Side-chain swaps in an antibody Fv against a Herbiconiux monooxygenase

The chemical problem at this site is to cover a surface that mixes exposed nonpolar side chains with charged groups and free backbone hydrogen-bonding sites. A binder must shield the first from water while supplying partners for any polar group it buries. The target is an antibiotic biosynthesis monooxygenase from Herbiconiux, possibly a single domain of it, and the binder is an antibody Fv. Every structure described here, and every gain, loss or tie, is estimated by computation rather than measured.

Target sequence: MIHEHAIIAIAPADVPVFENRISAACSILLRSPGCASAEIRPTLDRPGQYLLTVGWASLSDHLETFAASPAATELHDLIGSLFAETPVVVHVEAAS

Starting Fv: VH: QVQLQESGPGLVAPSQSLSITCTVSGFSVDTSEVNWVRQPPGKGLEWLGMIQGLSFRAYNSALKSRLSISKDNSKSQVFLKMNSLHTDDTARYYCARRHNRWILYWGQGTTLTVSS VL: DIVLTQSPASLSASVGETVTITCRASGNLEGSLAWYQQKQGKSPQLLVYSASYLEDGVPSRFSGSGSGTQYSLKINSLQPEDFGSYYCQHYGSTPKTFGGGTKLEIK

A model of the two together, with the target as the first chain:
């Protein structure tokens, strides 16, 4: 089990739309093969920035299977199109 | 400073494959969205596809079966590949970087001619 | 896929005139529309983003408006440097698409 982490930056004008879409975005991820958890949480100290955390069974479930799926296009159109910059994405072992 | 520059073969025969390279500076291709756009002579702009972040790719629906976009961050390069070329693929090919939600930074473009 | 229908396809005007170019979308863009200017032999340059916001350095004689499926670019008091081609482009969904373009020529 691994975790994907990213800091999502949203321009102030787009924050209300982005926040209304968080639940749907997490649902898209949770329906994806190999996804065990998904959350997007506002940071306390960086207005307009959010921490994305997604649990994947393997790195390839994210970078290959999900990335090539229709769900990736759906997620992009829902929230990825709102990103002020493309996030730096890292993958780590899940905490025990 | 953000810069993009396209390079390609210039002239290619029909039925062959195209590879165009976008060399970039001032940003990381792993943390950016790079789009490909072409323009046939005297015609309008046509979006071809994009690569965003580590692995997300999307393509023009009509061309999807012939297109492939890839990257090499260590070389600061993005690649456009197109198979089964025909004369209608003659165009100027641009790579362009997204800023916020819209395309802002454009390369100069490189001309591809598909001819016998 | 969202189709953008841009009109007119070509337009002749004199310096000092005001012109309007329209872009109609086959689906609601929610303001996710940009306008580009392309001078002959040059790469496109952004004029307007989010339907109505001017990119830095764009003269205030340009203005964008619209919502939903109907958008416009207006150029007040045309200058010699404004002649060229204009394209609308949406970024509200995948695939992104361009309008067919409008060629603005000096009368």
């Amino acid at each position: 089990m691994i975790h994907e982490h990213a800091i999502i930056a949203i321009a102030p004008a787009d924050v209300p739309v982005f926040e209304n879409r968080i639940s749907a975005a997490c649902s898209i991820l949770l329906r994806s093969p190999g996804c065990a958890s998904a959350e997007i949480r506002p940071t306390l100290d960086r207005p307009g920035q959010y921490l994305l955390t997604v649990g994947w069974a393997s790195l390839s479930d994210h970078l290959e299977t999900f990335a090539a799926s229709p769900a990736a296009t759906e997620l992009h159109d829902l929230i990825g199109s709102l990103f002020a910059e493309t996030p730096v994405v890292v993958h780590v072992e899940a905490a025990s | 400073q953000v810069q993009l520059q396209e390079s390609g073969p210039g002239l290619v025969a029909p039925s062959q494959s195209l590879s165009i390279t976008c060399t970039v500076s001032g940003f990381s291709v792993d943390t950016s969205e790079v789009n490909w756009v072409r323009q046939p002579p005297g015609k309008g702009l046509e979006w071809l596809g994009m690569i965003q972040g580590l692995s997300f790719r999307a393509y023009n629906s009509a061309l999807k079966s012939r297109l492939s976009i890839s990257k090499d961050n260590s070389k600061s390069q993005v690649f456009l590949k197109m198979n089964s070329l025909h004369t209608d693929d003659t165009a100027r090919y641009y790579c362009a970087r997204r800023h916020n939600r819209w395309i802002l930074y454009w390369g100069q473009g490189t001309t591809l001619t598909v001819s016998s | 896929d969202i189709v953008l229908t841009q009109s007119p396809a070509s337009l002749s005007a004199s310096v000092g005139e005001t012109v309007t170019i329209t872009c109609r979308a086959s689906g609601n863009l929610e303001g996710s529309l940009a306008w580009y200017q392309q001078k002959q032999g040059k790469s496109p340059q952004l004029l307007v983003y989010s339907a109505s916001y001017l990119e830095d350095g764009v003269p205030s004689r340009f203005s964008g408006s619209g919502s939903g499926t109907q958008y416009s670019l207006k150029i007040n008091s045309l200058q010699p440097e404004d002649f060229g081609s204009y394209y609308c482009q949406h970024y509200g969904s995948t695939p992104k698409t361009f309008g067919g373009g409008t060629k603005l020529e000096i009368k």

Binder residues are marked HC (heavy chain) or LC (light chain) and numbered sequentially along each chain; unmarked residues belong to the target. In the starting model, CDR-H2 lies against L63, V89 and the helix bearing A72, T73 and H76. CDR-H3 hydrogen-bonds to the backbone between G80 and A84, CDR-L3 meets D77, and LC E30 pairs with R21. Each mutant is built on the best design so far, the incumbent, and compared with it.

(1) HC S55Q, in CDR-H2, is a predicted regression from the incumbent. HC S55 rests against L63 and hydrogen-bonds to its backbone. The mutant yields no reliable pose, so its contacts are unknown. Glutamine can also donate a hydrogen bond, but its longer reach may be a poor match for so close a partner. The serine stays.

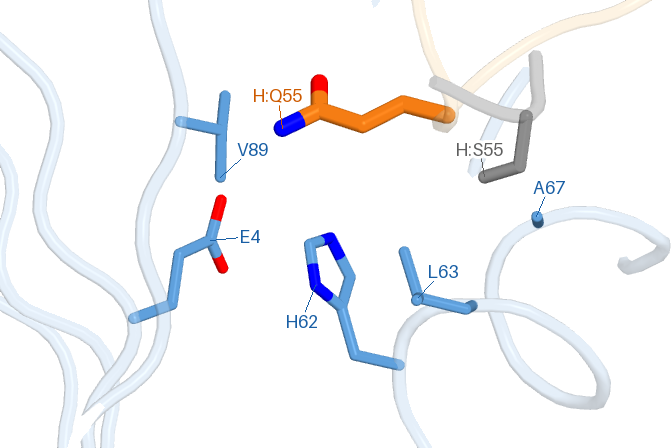
HC S55Q laid onto the earlier design's pose near L63, A67 and V89, with the old side chain gray, the new one orange and target residues blue. Each close-up shows one of several predicted models, with close polar atoms joined by dashes; the discussion ignores those that don't recur across predictions.

(2) The effect of HC N100M on predicted binding is neutral. This CDR-H3 residue makes a backbone-to-backbone hydrogen bond with A84, in a target loop. Methionine preserves the bond and adds side-chain contact with A84, to no evident benefit. A link made through the main chain plausibly depends little on the side chain. The incumbent is unchanged.

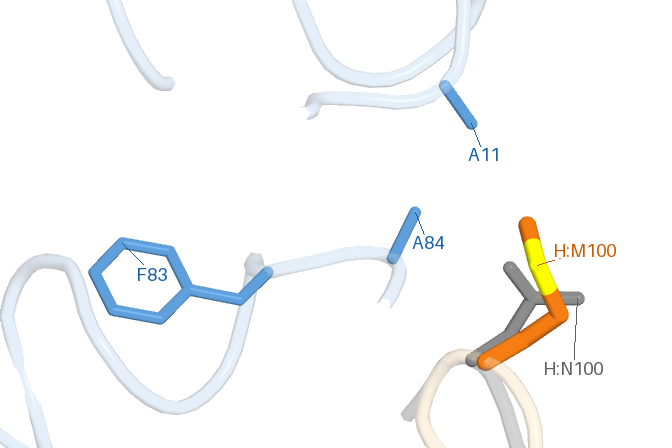
HC N100M with target residues A11, F83 and A84.

(3) Versus the incumbent, HC G53L is predicted to bind far worse. HC G53, in CDR-H2, only grazes T86, and the leucine mutant cannot be placed with confidence. Glycine may be needed because space is tight, or because it permits a loop conformation that other residues disfavor. The swap is dropped.

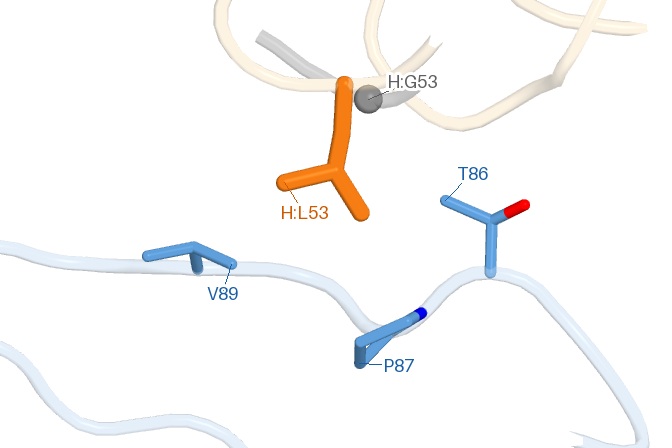
HC G53L with target residues T86, P87 and V89.

(4) With HC S55H, the modelled complex weakens. As with glutamine, a larger polar side chain replaces the serine that bonds to the L63 backbone, and no dependable pose emerges. The two mutants suggest that hydrogen-bonding ability is insufficient here without the appropriate size. HC S55 is retained.

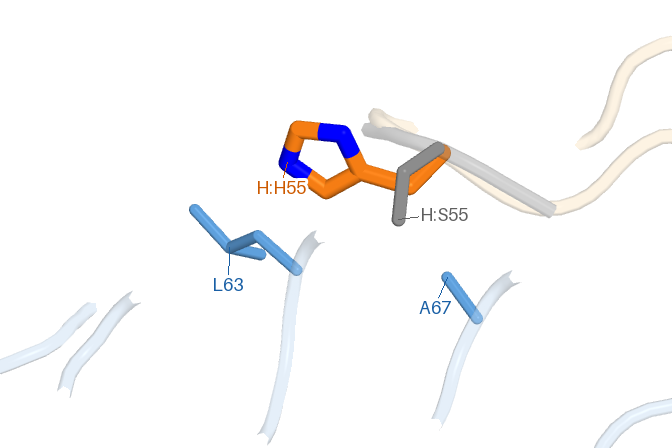
HC S55H with target residues L63 and A67.

(5) LC G92R, in CDR-L3, is a predicted improvement on the incumbent. The glycine only brushes D77, whereas the arginine hydrogen-bonds to its backbone. Nearby, LC S93 gains contact with D77 and LC T94 loses contact with T73. The arginine also brings its positive charge close to that of R21, normally a penalty, which the closer engagement of D77 apparently outweighs. This mutant becomes the incumbent.

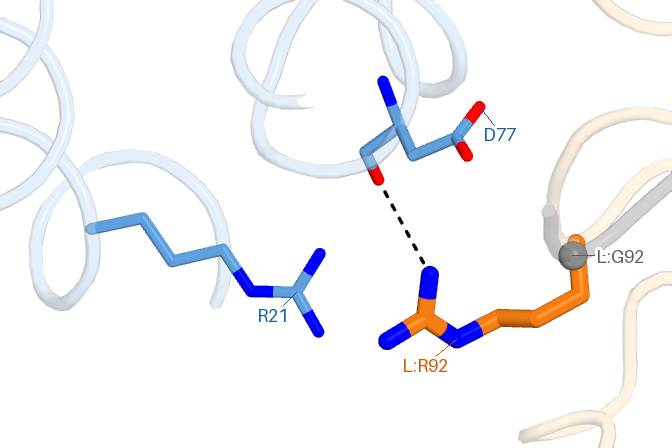
LC G92R with target residues R21 and D77.

(6) The effect of LC R92N on computed binding is a reduction. Asparagine removes the like-charge approach to R21 but also loses the bond to the D77 backbone, leaving only faint contact with D77 and S81. Since both glycine and asparagine fare worse than arginine, reach may matter more here than avoiding that repulsion. LC R92 stays.

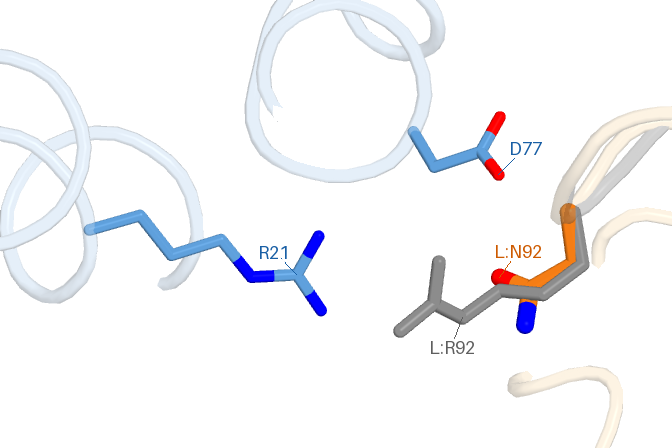
LC R92N with target residues R21 and D77.

(7) Versus the incumbent, LC S93I is predicted to bind better. Serine and isoleucine both lie against D77, so the contacts alone do not explain the gain. The larger, branched side chain may cover more of the helix surface or restrain CDR-L3. The swap is carried forward alongside LC G92R.

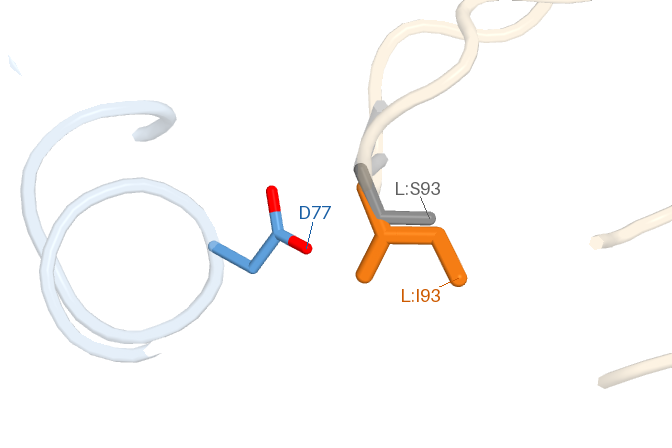
LC S93I with target residue D77.

(8) Owing to HC S32R, the complex is predicted to weaken sharply. The small CDR-H1 serine makes only marginal contact with T86, and the arginine mutant has no trustworthy pose. As at HC G53, a slight contact with T86 need not imply room for a large side chain, although crowding remains an inference. The incumbent stands.

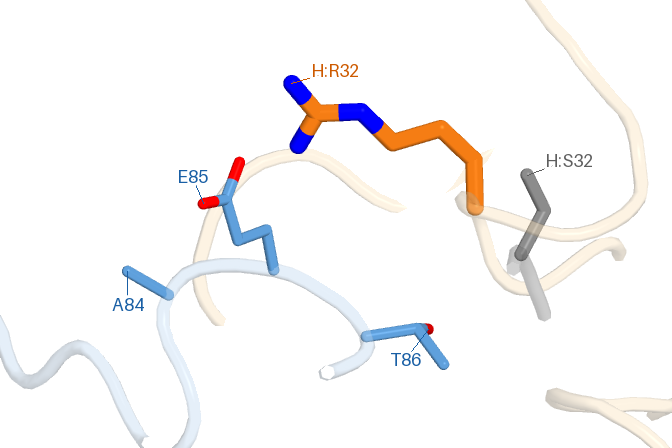
HC S32R with target residues A84, E85 and T86.

(9) LC T94A is a large predicted regression from the incumbent. This CDR-L3 threonine hydrogen-bonds to D77 through both its backbone and its side chain. Alanine keeps the backbone bond but has no hydroxyl for the other. The loss suggests that this hydroxyl is an important partner for the aspartate, and the threonine is kept.

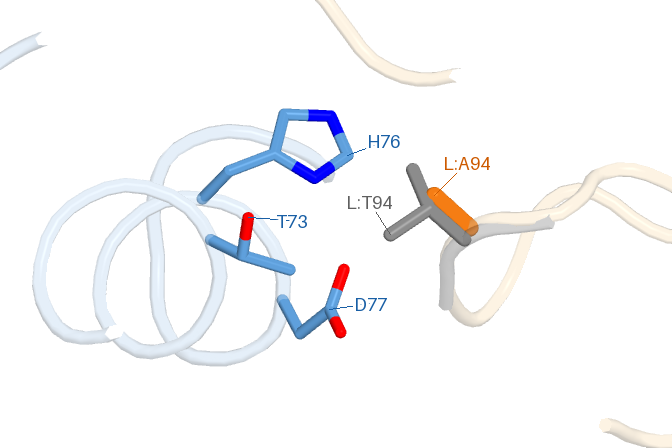
LC T94A with target residues T73, H76 and D77.

(10) The effect of HC S55D on predicted binding is a large reduction. The hydrogen bond to the L63 backbone disappears, the aspartate merely skims L63 and A67, and the adjacent HC L54 loses its contact with L63. A carboxylate cannot donate to a backbone carbonyl and is costly to bury beside nonpolar residues. All three replacements suggest a spot fitted to a small, neutral hydroxyl, and HC S55 remains.

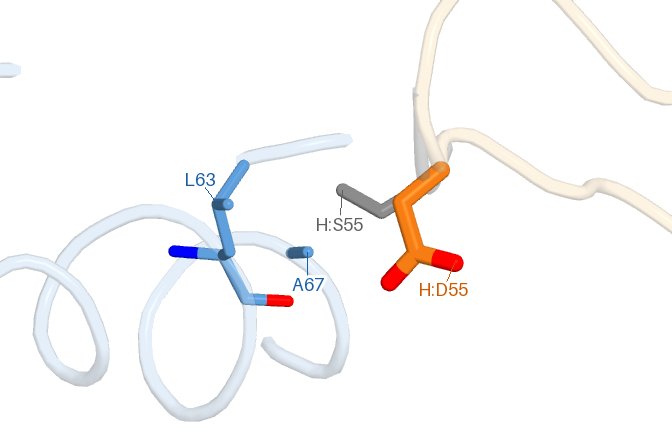
HC S55D with target residues L63 and A67.

(11) Versus the incumbent, HC F56L is expected to bind far worse. The CDR-H2 phenylalanine spreads across A72, T73 and H76 on one target helix, while the mutant's position on the target is uncertain. Leucine preserves hydrophobicity but lacks the broad, flat ring that probably suits this surface. The swap is discarded.

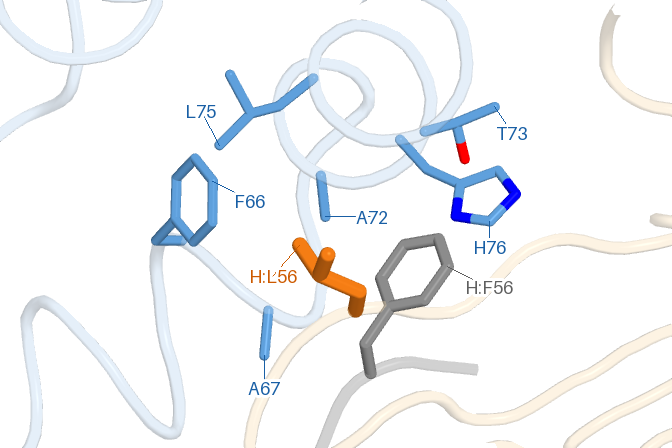
HC F56L with target residues including A72, T73 and H76.

(12) With LC T94R, the computed complex weakens greatly. The threonine's paired hydrogen bonds to D77 give way to a model too uncertain to interpret. Arginine could in principle form a salt bridge with aspartate, but may be too long for this position. Together with the alanine mutant, this points to a need for a compact hydrogen-bonding side chain. LC T94 stays.

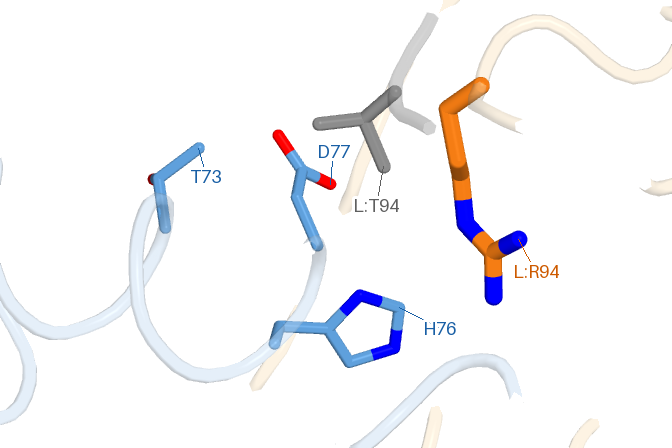
LC T94R with target residues T73, H76 and D77.

(13) HC T31S and LC Y53S, made together, are a predicted improvement on the incumbent. The CDR-H1 swap removes a methyl group while preserving contact with V88. The CDR-L2 swap removes an aromatic ring at a position that has no consistent target contact before or after. The contacts offer no explanation, and neither swap can be credited alone. Both enter the new incumbent.

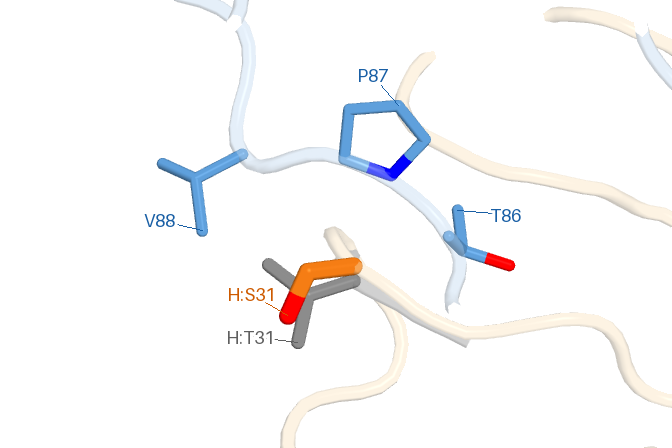
HC T31S with target residues T86, P87 and V88.

(14) The effect of HC F56L, now on the updated incumbent, is a reduction in predicted binding. This time the leucine can be placed: it touches A72 and H76 but misses T73, which phenylalanine reaches. The penalty is smaller than in mutant 11 but has the same direction, supporting the inference that the ring covers this helix better. HC F56 is retained.

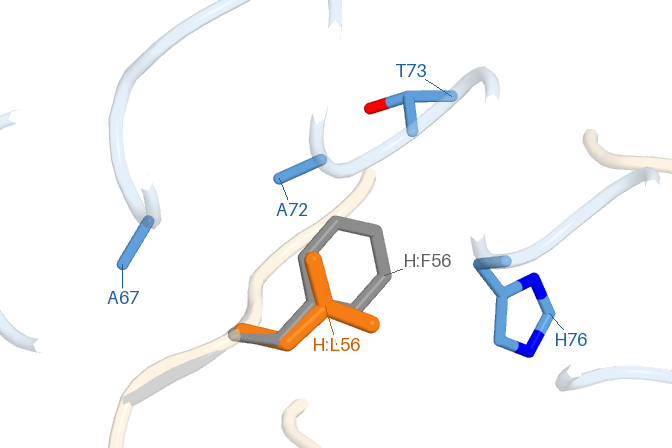
HC F56L with target residues A67, A72, T73 and H76.

(15) Versus the incumbent, HC V34I is predicted to bind about equally well. Neither residue at this CDR-H1 position makes sustained contact with the target, and the extra carbon appears to be tolerated. The swap is not adopted.

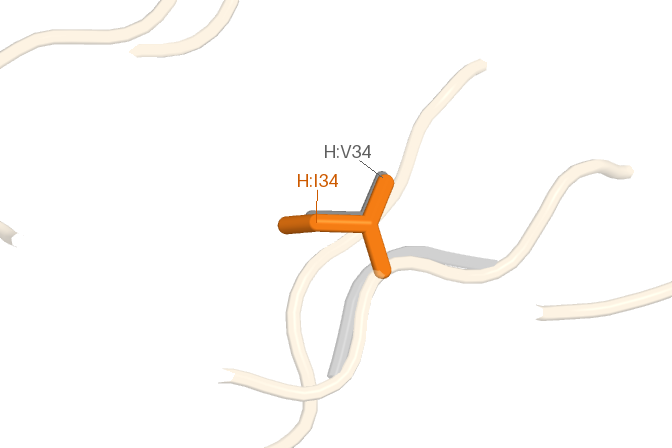
HC V34I, with no target residue close enough to be drawn.

The best design overall is mutant 13, which carries HC T31S, LC Y53S, LC G92R and LC S93I. It is predicted to bind far better than the starting Fv, and its interface is modelled with confidence.

Final Fv: VH: QVQLQESGPGLVAPSQSLSITCTVSGFSVDSSEVNWVRQPPGKGLEWLGMIQGLSFRAYNSALKSRLSISKDNSKSQVFLKMNSLHTDDTARYYCARRHNRWILYWGQGTTLTVSS VL: DIVLTQSPASLSASVGETVTITCRASGNLEGSLAWYQQKQGKSPQLLVYSASSLEDGVPSRFSGSGSGTQYSLKINSLQPEDFGSYYCQHYRITPKTFGGGTKLEIK

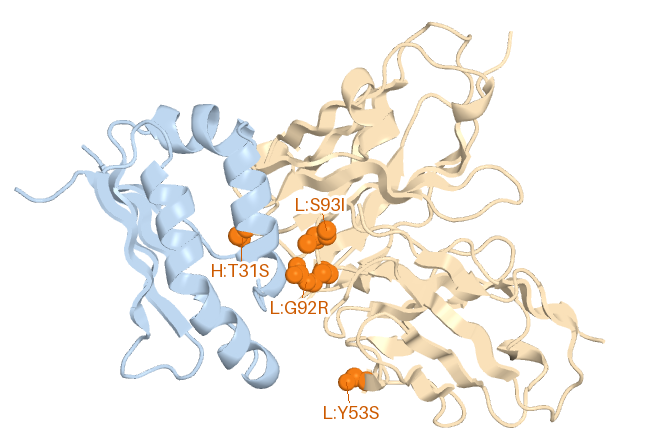
The whole final complex, with the target pale blue, the binder pale orange and the side chains that differ from the start as orange spheres.

On the heavy chain, the predictions favor a closely fitted CDR-H2, with glycine at HC 53, a small neutral hydroxyl at HC 55 for the L63 backbone, and an aromatic ring at HC 56 across A72, T73 and H76. HC M50 and HC L54 add nonpolar contact with H76 and with L63 and V89, respectively, while HC S31 meets V88. In CDR-H3, HC 100 bonds to A84 through its backbone and accepts either asparagine or methionine. HC R98 bonds to the backbone of G80, S81 and F83, and the final model has salt bridges from HC R101 to D14 and from LC E30 to R21, though no swap tests these three residues.

On the light chain, the predictions favor surrounding D77, with threonine at LC 94 for hydrogen bonding and isoleucine at LC 93 for close contact. Arginine is preferred at LC 92, although the final model retains its approach to R21 and no longer shows its bond to D77, so the reason is uncertain. The predictions argue against bulk at HC 32 and HC 53 near T86, larger or acidic side chains at HC 55, loss of the ring at HC 56, and either removing the hydroxyl or introducing a long basic side chain at LC 94.